# Side-chain swaps in a minibinder for a 2Fe-2S protein

The target was a 2Fe-2S iron-sulfur cluster binding domain-containing protein from Pseudomonadota.

Target sequence: MVNVTYIDPAGASVTVGLPQGWSLMQGAVANGVDGILGECGGSCVCATCHCHVEEARLADLPAASADEVDLLDSLPEGRQANSRLACQIKASAAIEGLVVTVVPVQV

Starting binder: DNFMEALLDEMIRFLPEKYRKFLRKLFRMMLRKIRELIEELREGGLSDGEAEEIMEEIRILIRAFIRTYLRVRKRAERDQ

All structures and binding changes were computed predictions, not laboratory measurements.

## Round 1: K25M

The swap K25M, in the binder's helix 2, was predicted to be harmless. Lys25 had rested against target Asp70, and methionine kept that contact while also reaching Ser74. The positive charge therefore seemed dispensable, but the starting sequence remained the working design.

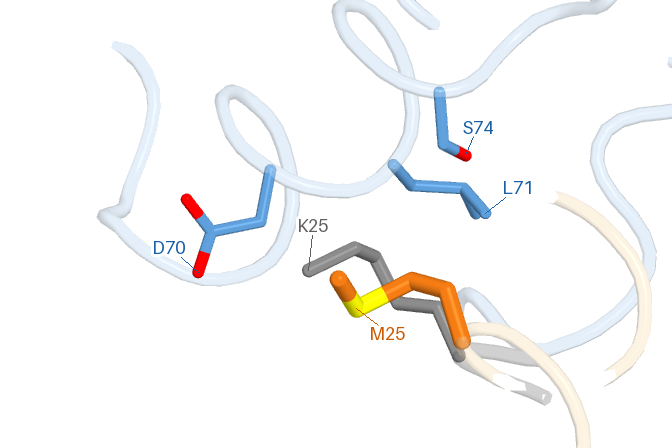
K25M beside target Asp70, Leu71 and Ser74, with the old side chain gray, the new one orange and target residues blue. Dashes in these pictures mark polar contacts in a single prediction; a bond that most other predictions lack is treated as absent in the text.

## Round 2: K33R

K33R left predicted affinity about the same and was not kept. Lys33, farther along helix 2, had only grazed target Val45, and arginine found no lasting partner, suggesting a peripheral position. Elsewhere, binder Arg75 lost its salt bridge to target Glu77 without evident cost.

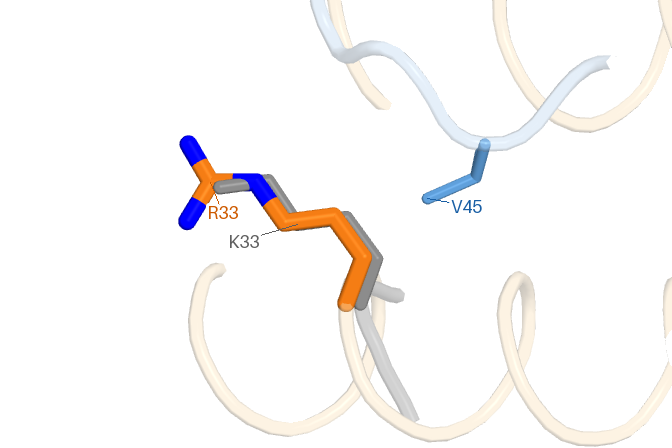
K33R near target Val45.

## Round 3: K25W/K33M/E57N

K25W/K33M/E57N was strongly disfavored by the calculation and discarded. The variant could not be placed reliably on the target, so its contacts were unknown. Tryptophan may have been too bulky beside target Asp70, or shortening binder Glu57 in helix 3 may have broken its hydrogen bond to target Ser43.

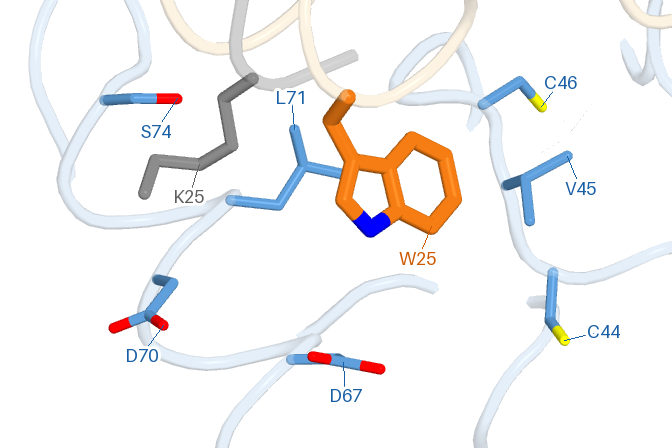
K25W, overlaid on the earlier design's pose, near target Val45, Asp70, Leu71 and Ser74.

## Round 4: M11L/K25M/E52R/R75K

M11L/K25M/E52R/R75K ranked level with the working design, which stayed in place. Binder positions 11 (helix 1) and 52 (helix 3) had no stable target contact before or after, and Met25 again met target Asp70 and Ser74. Lys75 preserved arginine's salt bridge to target Glu77 but not its hydrogen bond to the Gln106 backbone, which appeared expendable.

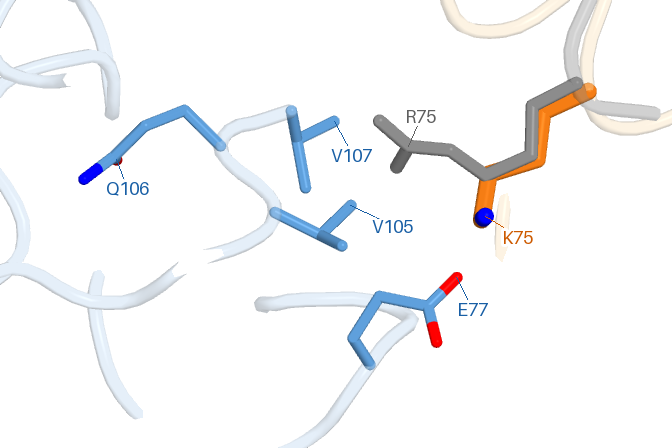
R75K with target Glu77, Val105, Gln106 and Val107.

## Round 5: Y19K/K25R/R32Q

Predicted affinity decreased with Y19K/K25R/R32Q, and these helix 2 swaps were dropped. No dependable pose emerged. Binder Tyr19 had lain against target Pro76, Lys25 against Asp70, and Arg32 had paired with Asp67. Losing the ring against proline or the charge against aspartate could have been responsible.

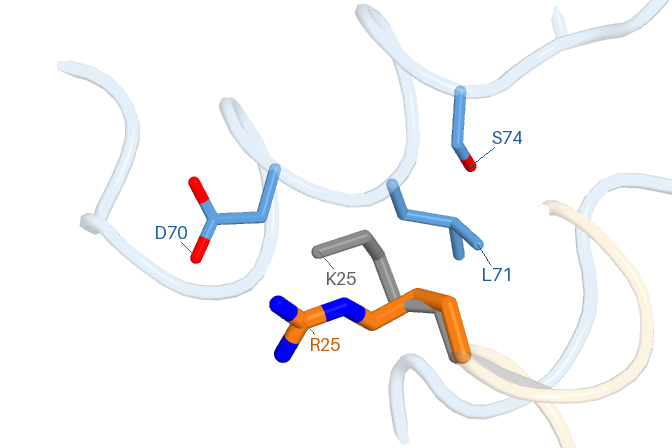
K25R beside target Asp70, Leu71 and Ser74.

## Round 6: T68V

T68V, in helix 3, was neutral in the calculation and was not adopted. Threonine had brushed target Glu39, Thr48 and Val107, whereas valine, with a methyl in place of the hydroxyl, settled against Cys46. Binder Arg71 meanwhile lost its links to target Glu39 and Val107, so gain and loss may have cancelled.

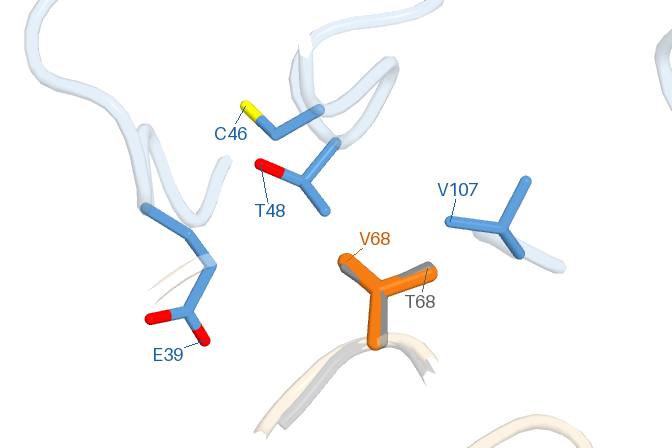
T68V among target Glu39, Cys46, Thr48 and Val107.

## Round 7: Y19L/K25A/I60P/A64T

Y19L/K25A/I60P/A64T was predicted to diminish binding and was rejected. Its placement was uncertain. Binder Ile60 and Ala64 had both touched target Cys40, and proline, lacking an amide hydrogen, may have distorted that stretch of helix 3. The smaller side chains at 19 and 25 could also have weakened packing on target Pro76 and Asp70.

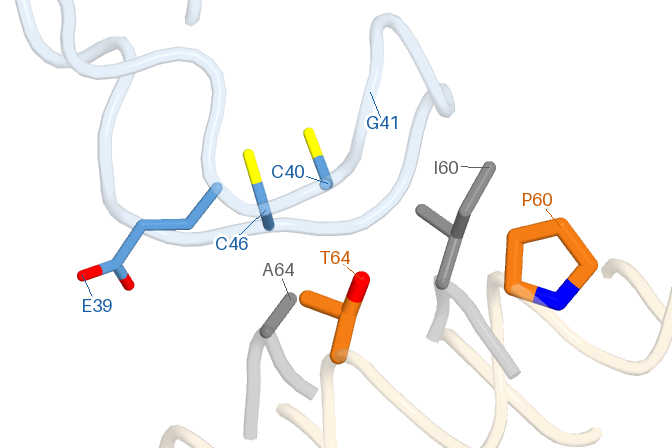
A64T and I60P near target Glu39, Cys40, Gly41 and Cys46.

## Round 8: Y19I/K25Y/L26F/A64I

Y19I/K25Y/L26F/A64I ranked far worse and was set aside. Binder Leu26 had fitted against target Val45, Cys46 and Leu71, and the small Ala64 against Glu39 and Cys40. Enlarging both may have crowded the interface, but without a trustworthy pose the swaps at 19 and 25 remained suspects too.

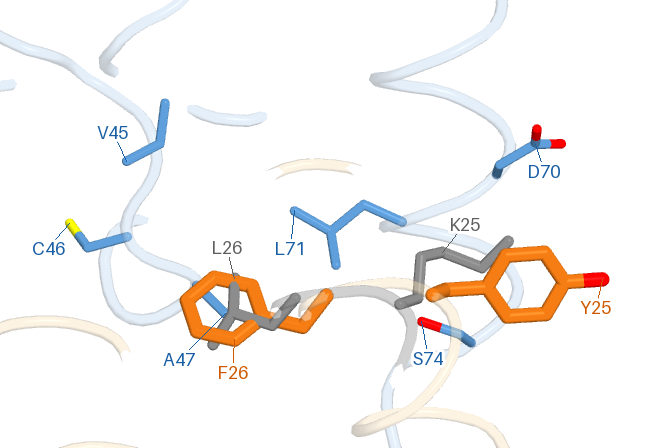
K25Y and L26F near target Val45, Cys46, Asp70 and Leu71.

## Round 9: Y19M/M29R/R67K/R75F

The calculation disfavored Y19M/M29R/R67K/R75F, leaving the working design unchanged. Binder Met19 and Lys67 still touched target Pro76 and Glu39, and Arg29 added hydrogen bonds to the backbone of target Cys44 and Asp67. However, Phe75 traded the salt bridge to target Glu77 for packing on Gln106 and Val107, and binder Phe22 lost contact with target Leu71 and Val107. The new bonds perhaps failed to repay those losses.

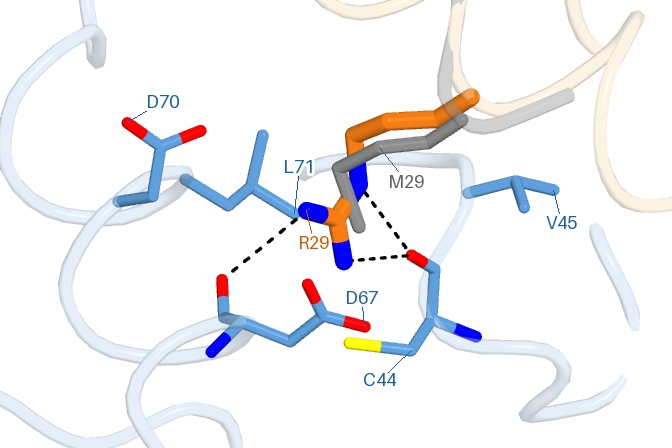
M29R with target Cys44, Val45, Asp67 and Leu71.

## Round 10: F22H/M29L/M55I

F22H/M29L/M55I made little difference to predicted binding and was not retained. In helix 2, His22 gave up phenylalanine's contacts with target Ala47 and Leu71 but hydrogen-bonded to the side chain and backbone of Ser74, possibly an even exchange. Leu29 touched target Val45 and Leu71, where methionine had touched Asp67 and Leu71. Binder position 55 stayed out of steady contact.

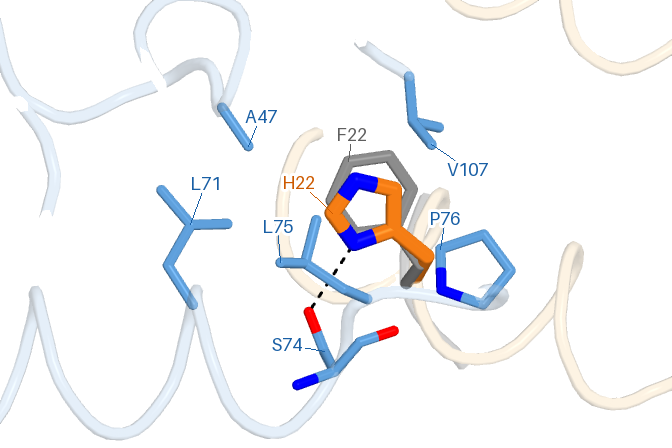
F22H among target Ala47, Leu71, Ser74 and Pro76.

## Round 11: R75N

R75N was predicted to be harmless but was not carried forward. The short, neutral asparagine lost both the salt bridge to target Glu77 and the hydrogen bond to the Gln106 backbone, and merely skimmed Val107. These bonds near the end of helix 3 apparently contributed little.

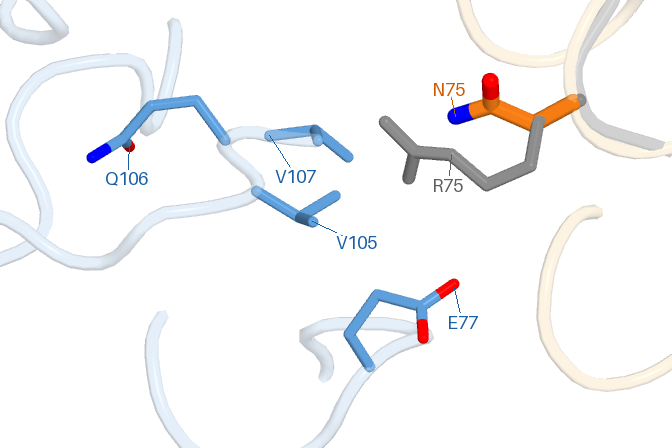
R75N near target Glu77, Gln106 and Val107.

## Round 12: K25R/L26K/R32Y/I60V

Predicted affinity decreased sharply with K25R/L26K/R32Y/I60V, which was abandoned. The binding geometry was unresolved, leaving the cause uncertain. Binder Lys26 brought a charge to a position that had faced nonpolar target Val45 and Leu71, and Tyr32 could not reproduce arginine's salt bridge to target Asp67. Either could have been costly.

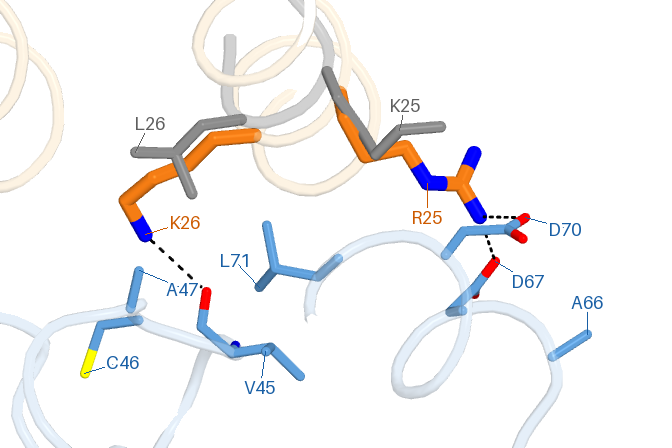
K25R and L26K near target Val45, Cys46, Asp70 and Leu71.

## Round 13: L26T/A64S/R71A

L26T/A64S/R71A was predicted to be harmful and was not kept. Binder Thr26 held target Leu71 but no longer reached Val45 or Cys46, and Ser64 met target Glu39 and Cys40 only faintly. Ala71 surrendered arginine's salt bridge to target Glu39 and its hydrogen bond to the Val107 backbone. With binder Ile60 also leaving Cys40, the hold on this target loop seemed to loosen broadly.

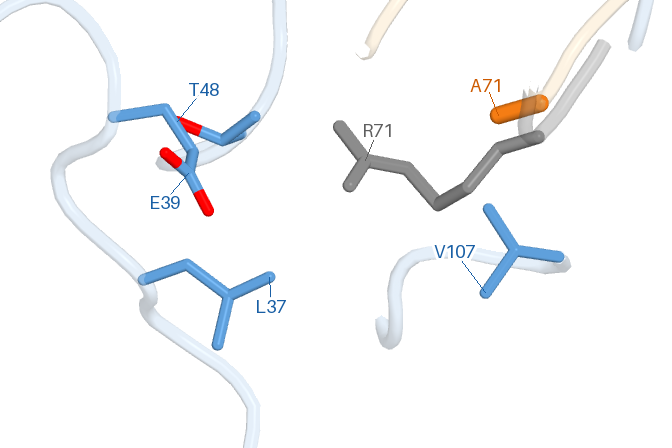
R71A with target Leu37, Glu39, Thr48 and Val107.

## Round 14: F22H/I60T/R67S/R75K

F22H/I60T/R67S/R75K was predicted to boost binding and became the working design. Binder His22 again hydrogen-bonded to target Ser74, which phenylalanine's ring cannot do, while still lying against Leu75, Pro76 and Val107. In helix 3, Thr60 kept the contact with target Cys40, Ser67 replaced packing on Glu39 with a hydrogen bond, and Lys75 maintained the salt bridge to Glu77. Binder Lys18 also paired with Glu77.

Better polar matching may explain the gain. F22H and R75K had each appeared in neutral combinations, however, and none of these swaps was tested alone.

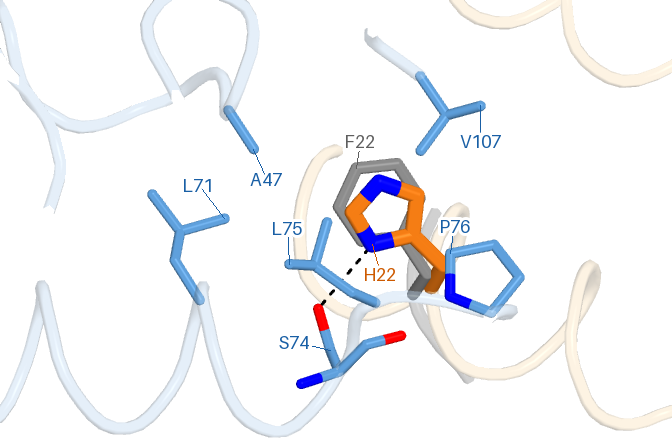
F22H with target Ser74, Leu75, Pro76 and Val107.

## Round 15: M29K

M29K ranked about the same as the new working design and was passed over. Like methionine, lysine lay along target Val45 and Leu71, and it added salt bridges to Asp67 and Asp70. The cost of stripping water from those charges, or binder Leu26's lost contact with target Leu71, may have offset the benefit.

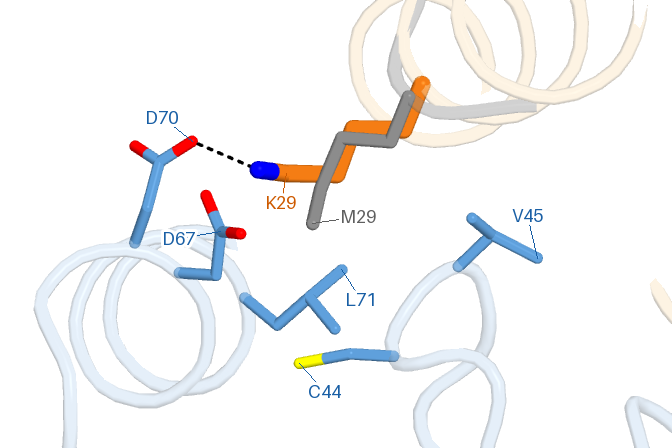
M29K among target Val45, Asp67, Asp70 and Leu71.

## Round 16: L26M

L26M was favored by the calculation and joined the working design. Leucine had touched target Cys46 and Leu71, while methionine touched only Cys46, so local contacts did not explain the gain. Its flexible, unbranched chain may have let helix 3 settle differently: binder Thr68 and Val72 now met target Val107, and Arg71 reached target Val105. The hydrogen bonds from binder Ser67 to target Glu39 and from Arg71 to Gln106 disappeared.

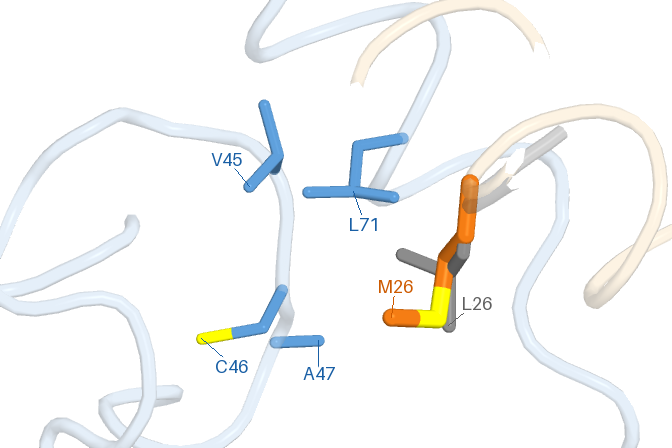
L26M beside target Val45, Cys46, Ala47 and Leu71.

## Round 17: K25Y/M26Q/L61V/T68V

K25Y/M26Q/L61V/T68V was predicted to diminish binding greatly and was discarded. Binder Tyr25 kept lysine's packing but lacked the salt bridge it had by then formed with target Asp70. Gln26 hydrogen-bonded to the target Val45 backbone, Val61 met Val45 more fully than leucine had, and Val68 stayed on target Val107. These contacts hardly accounted for so large a drop, though burying a polar amide at 26 may have contributed.

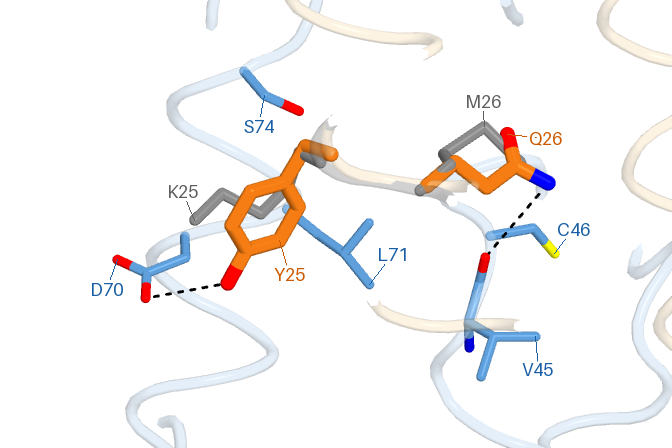
K25Y and M26Q with target Val45, Cys46, Asp70 and Leu71.

## Round 18: K25M/M29L/K33R

Predicted affinity increased with K25M/M29L/K33R, and all three swaps were kept. Binder Met25 covered target Asp70, Leu71 and Ser74 without lysine's salt bridge, and Leu29 retained methionine's contacts with target Val45, Asp67 and Leu71. Arg33 remained marginal, while binder Lys21 newly touched target Ser74.

A more nonpolar surface around target Leu71 may have helped. Each swap had appeared in a neutral variant earlier, so the benefit probably depended on their combination or on the intervening changes.

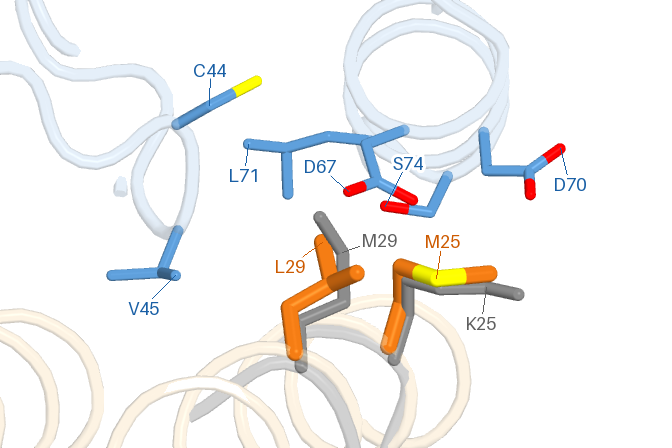
M29L and K25M near target Val45, Asp67, Asp70, Leu71 and Ser74.

## Round 19: K18E

K18E was predicted to be harmless and left the working design as it was. Glutamate at this helix 2 position still leaned on target Pro76 but lost lysine's salt bridge to Glu77. Tolerance of a reversed charge suggested that the pairing mattered little.

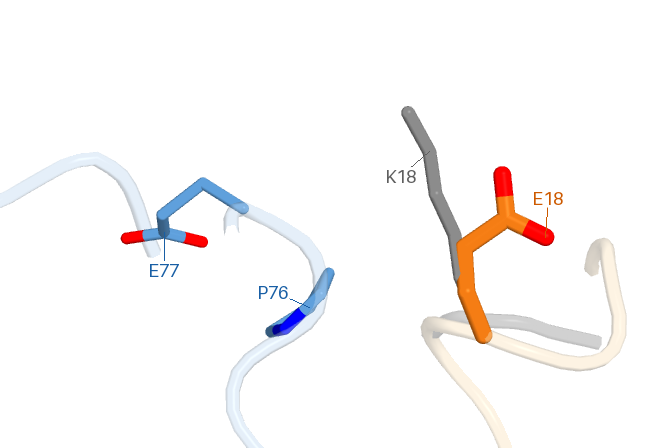
K18E beside target Pro76 and Glu77.

## The final design and what the target wants

The best design came from round 18, carried F22H/K25M/L26M/M29L/K33R/I60T/R67S/R75K, and ranked far better than the start, with a confidently predicted interface.

Final binder: DNFMEALLDEMIRFLPEKYRKHLRMMFRLMLRRIRELIEELREGGLSDGEAEEIMEEIRTLIRAFISTYLRVRKKAERDQ

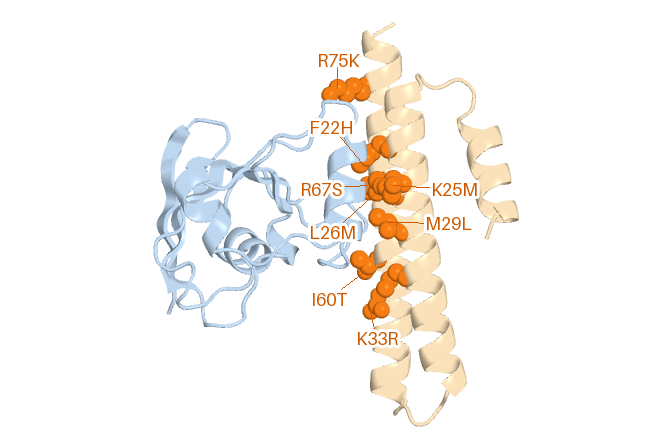
The final complex, with the target pale blue, the binder pale orange and side chains changed from the start as orange spheres.

On helix 2, the predictions favor nonpolar side chains facing target Val45, Cys46 and Leu71: methionine at 26, the only swap to help alone, flanked by Met25 and Leu29. Nearby, the favored binder places Tyr19 on target Pro76, His22 in a hydrogen bond with Ser74, and Arg32 opposite Asp67. On helix 3, it offers Glu57 to target Ser43, compact Thr60 and Ala64 to Cys40, Arg71 to Glu39, and Thr68 and Val72 to Val107.

The predictions argue against polar or aromatic residues at binder position 26, proline at 60, enlarging Ala64, and replacing Tyr19, Arg32, Glu57 or Arg71, although each warning rests on combined swaps. They show little reward for salt bridges from binder positions 18, 29 or 75, and appear to favor a well-fitted nonpolar center over extra charge pairs.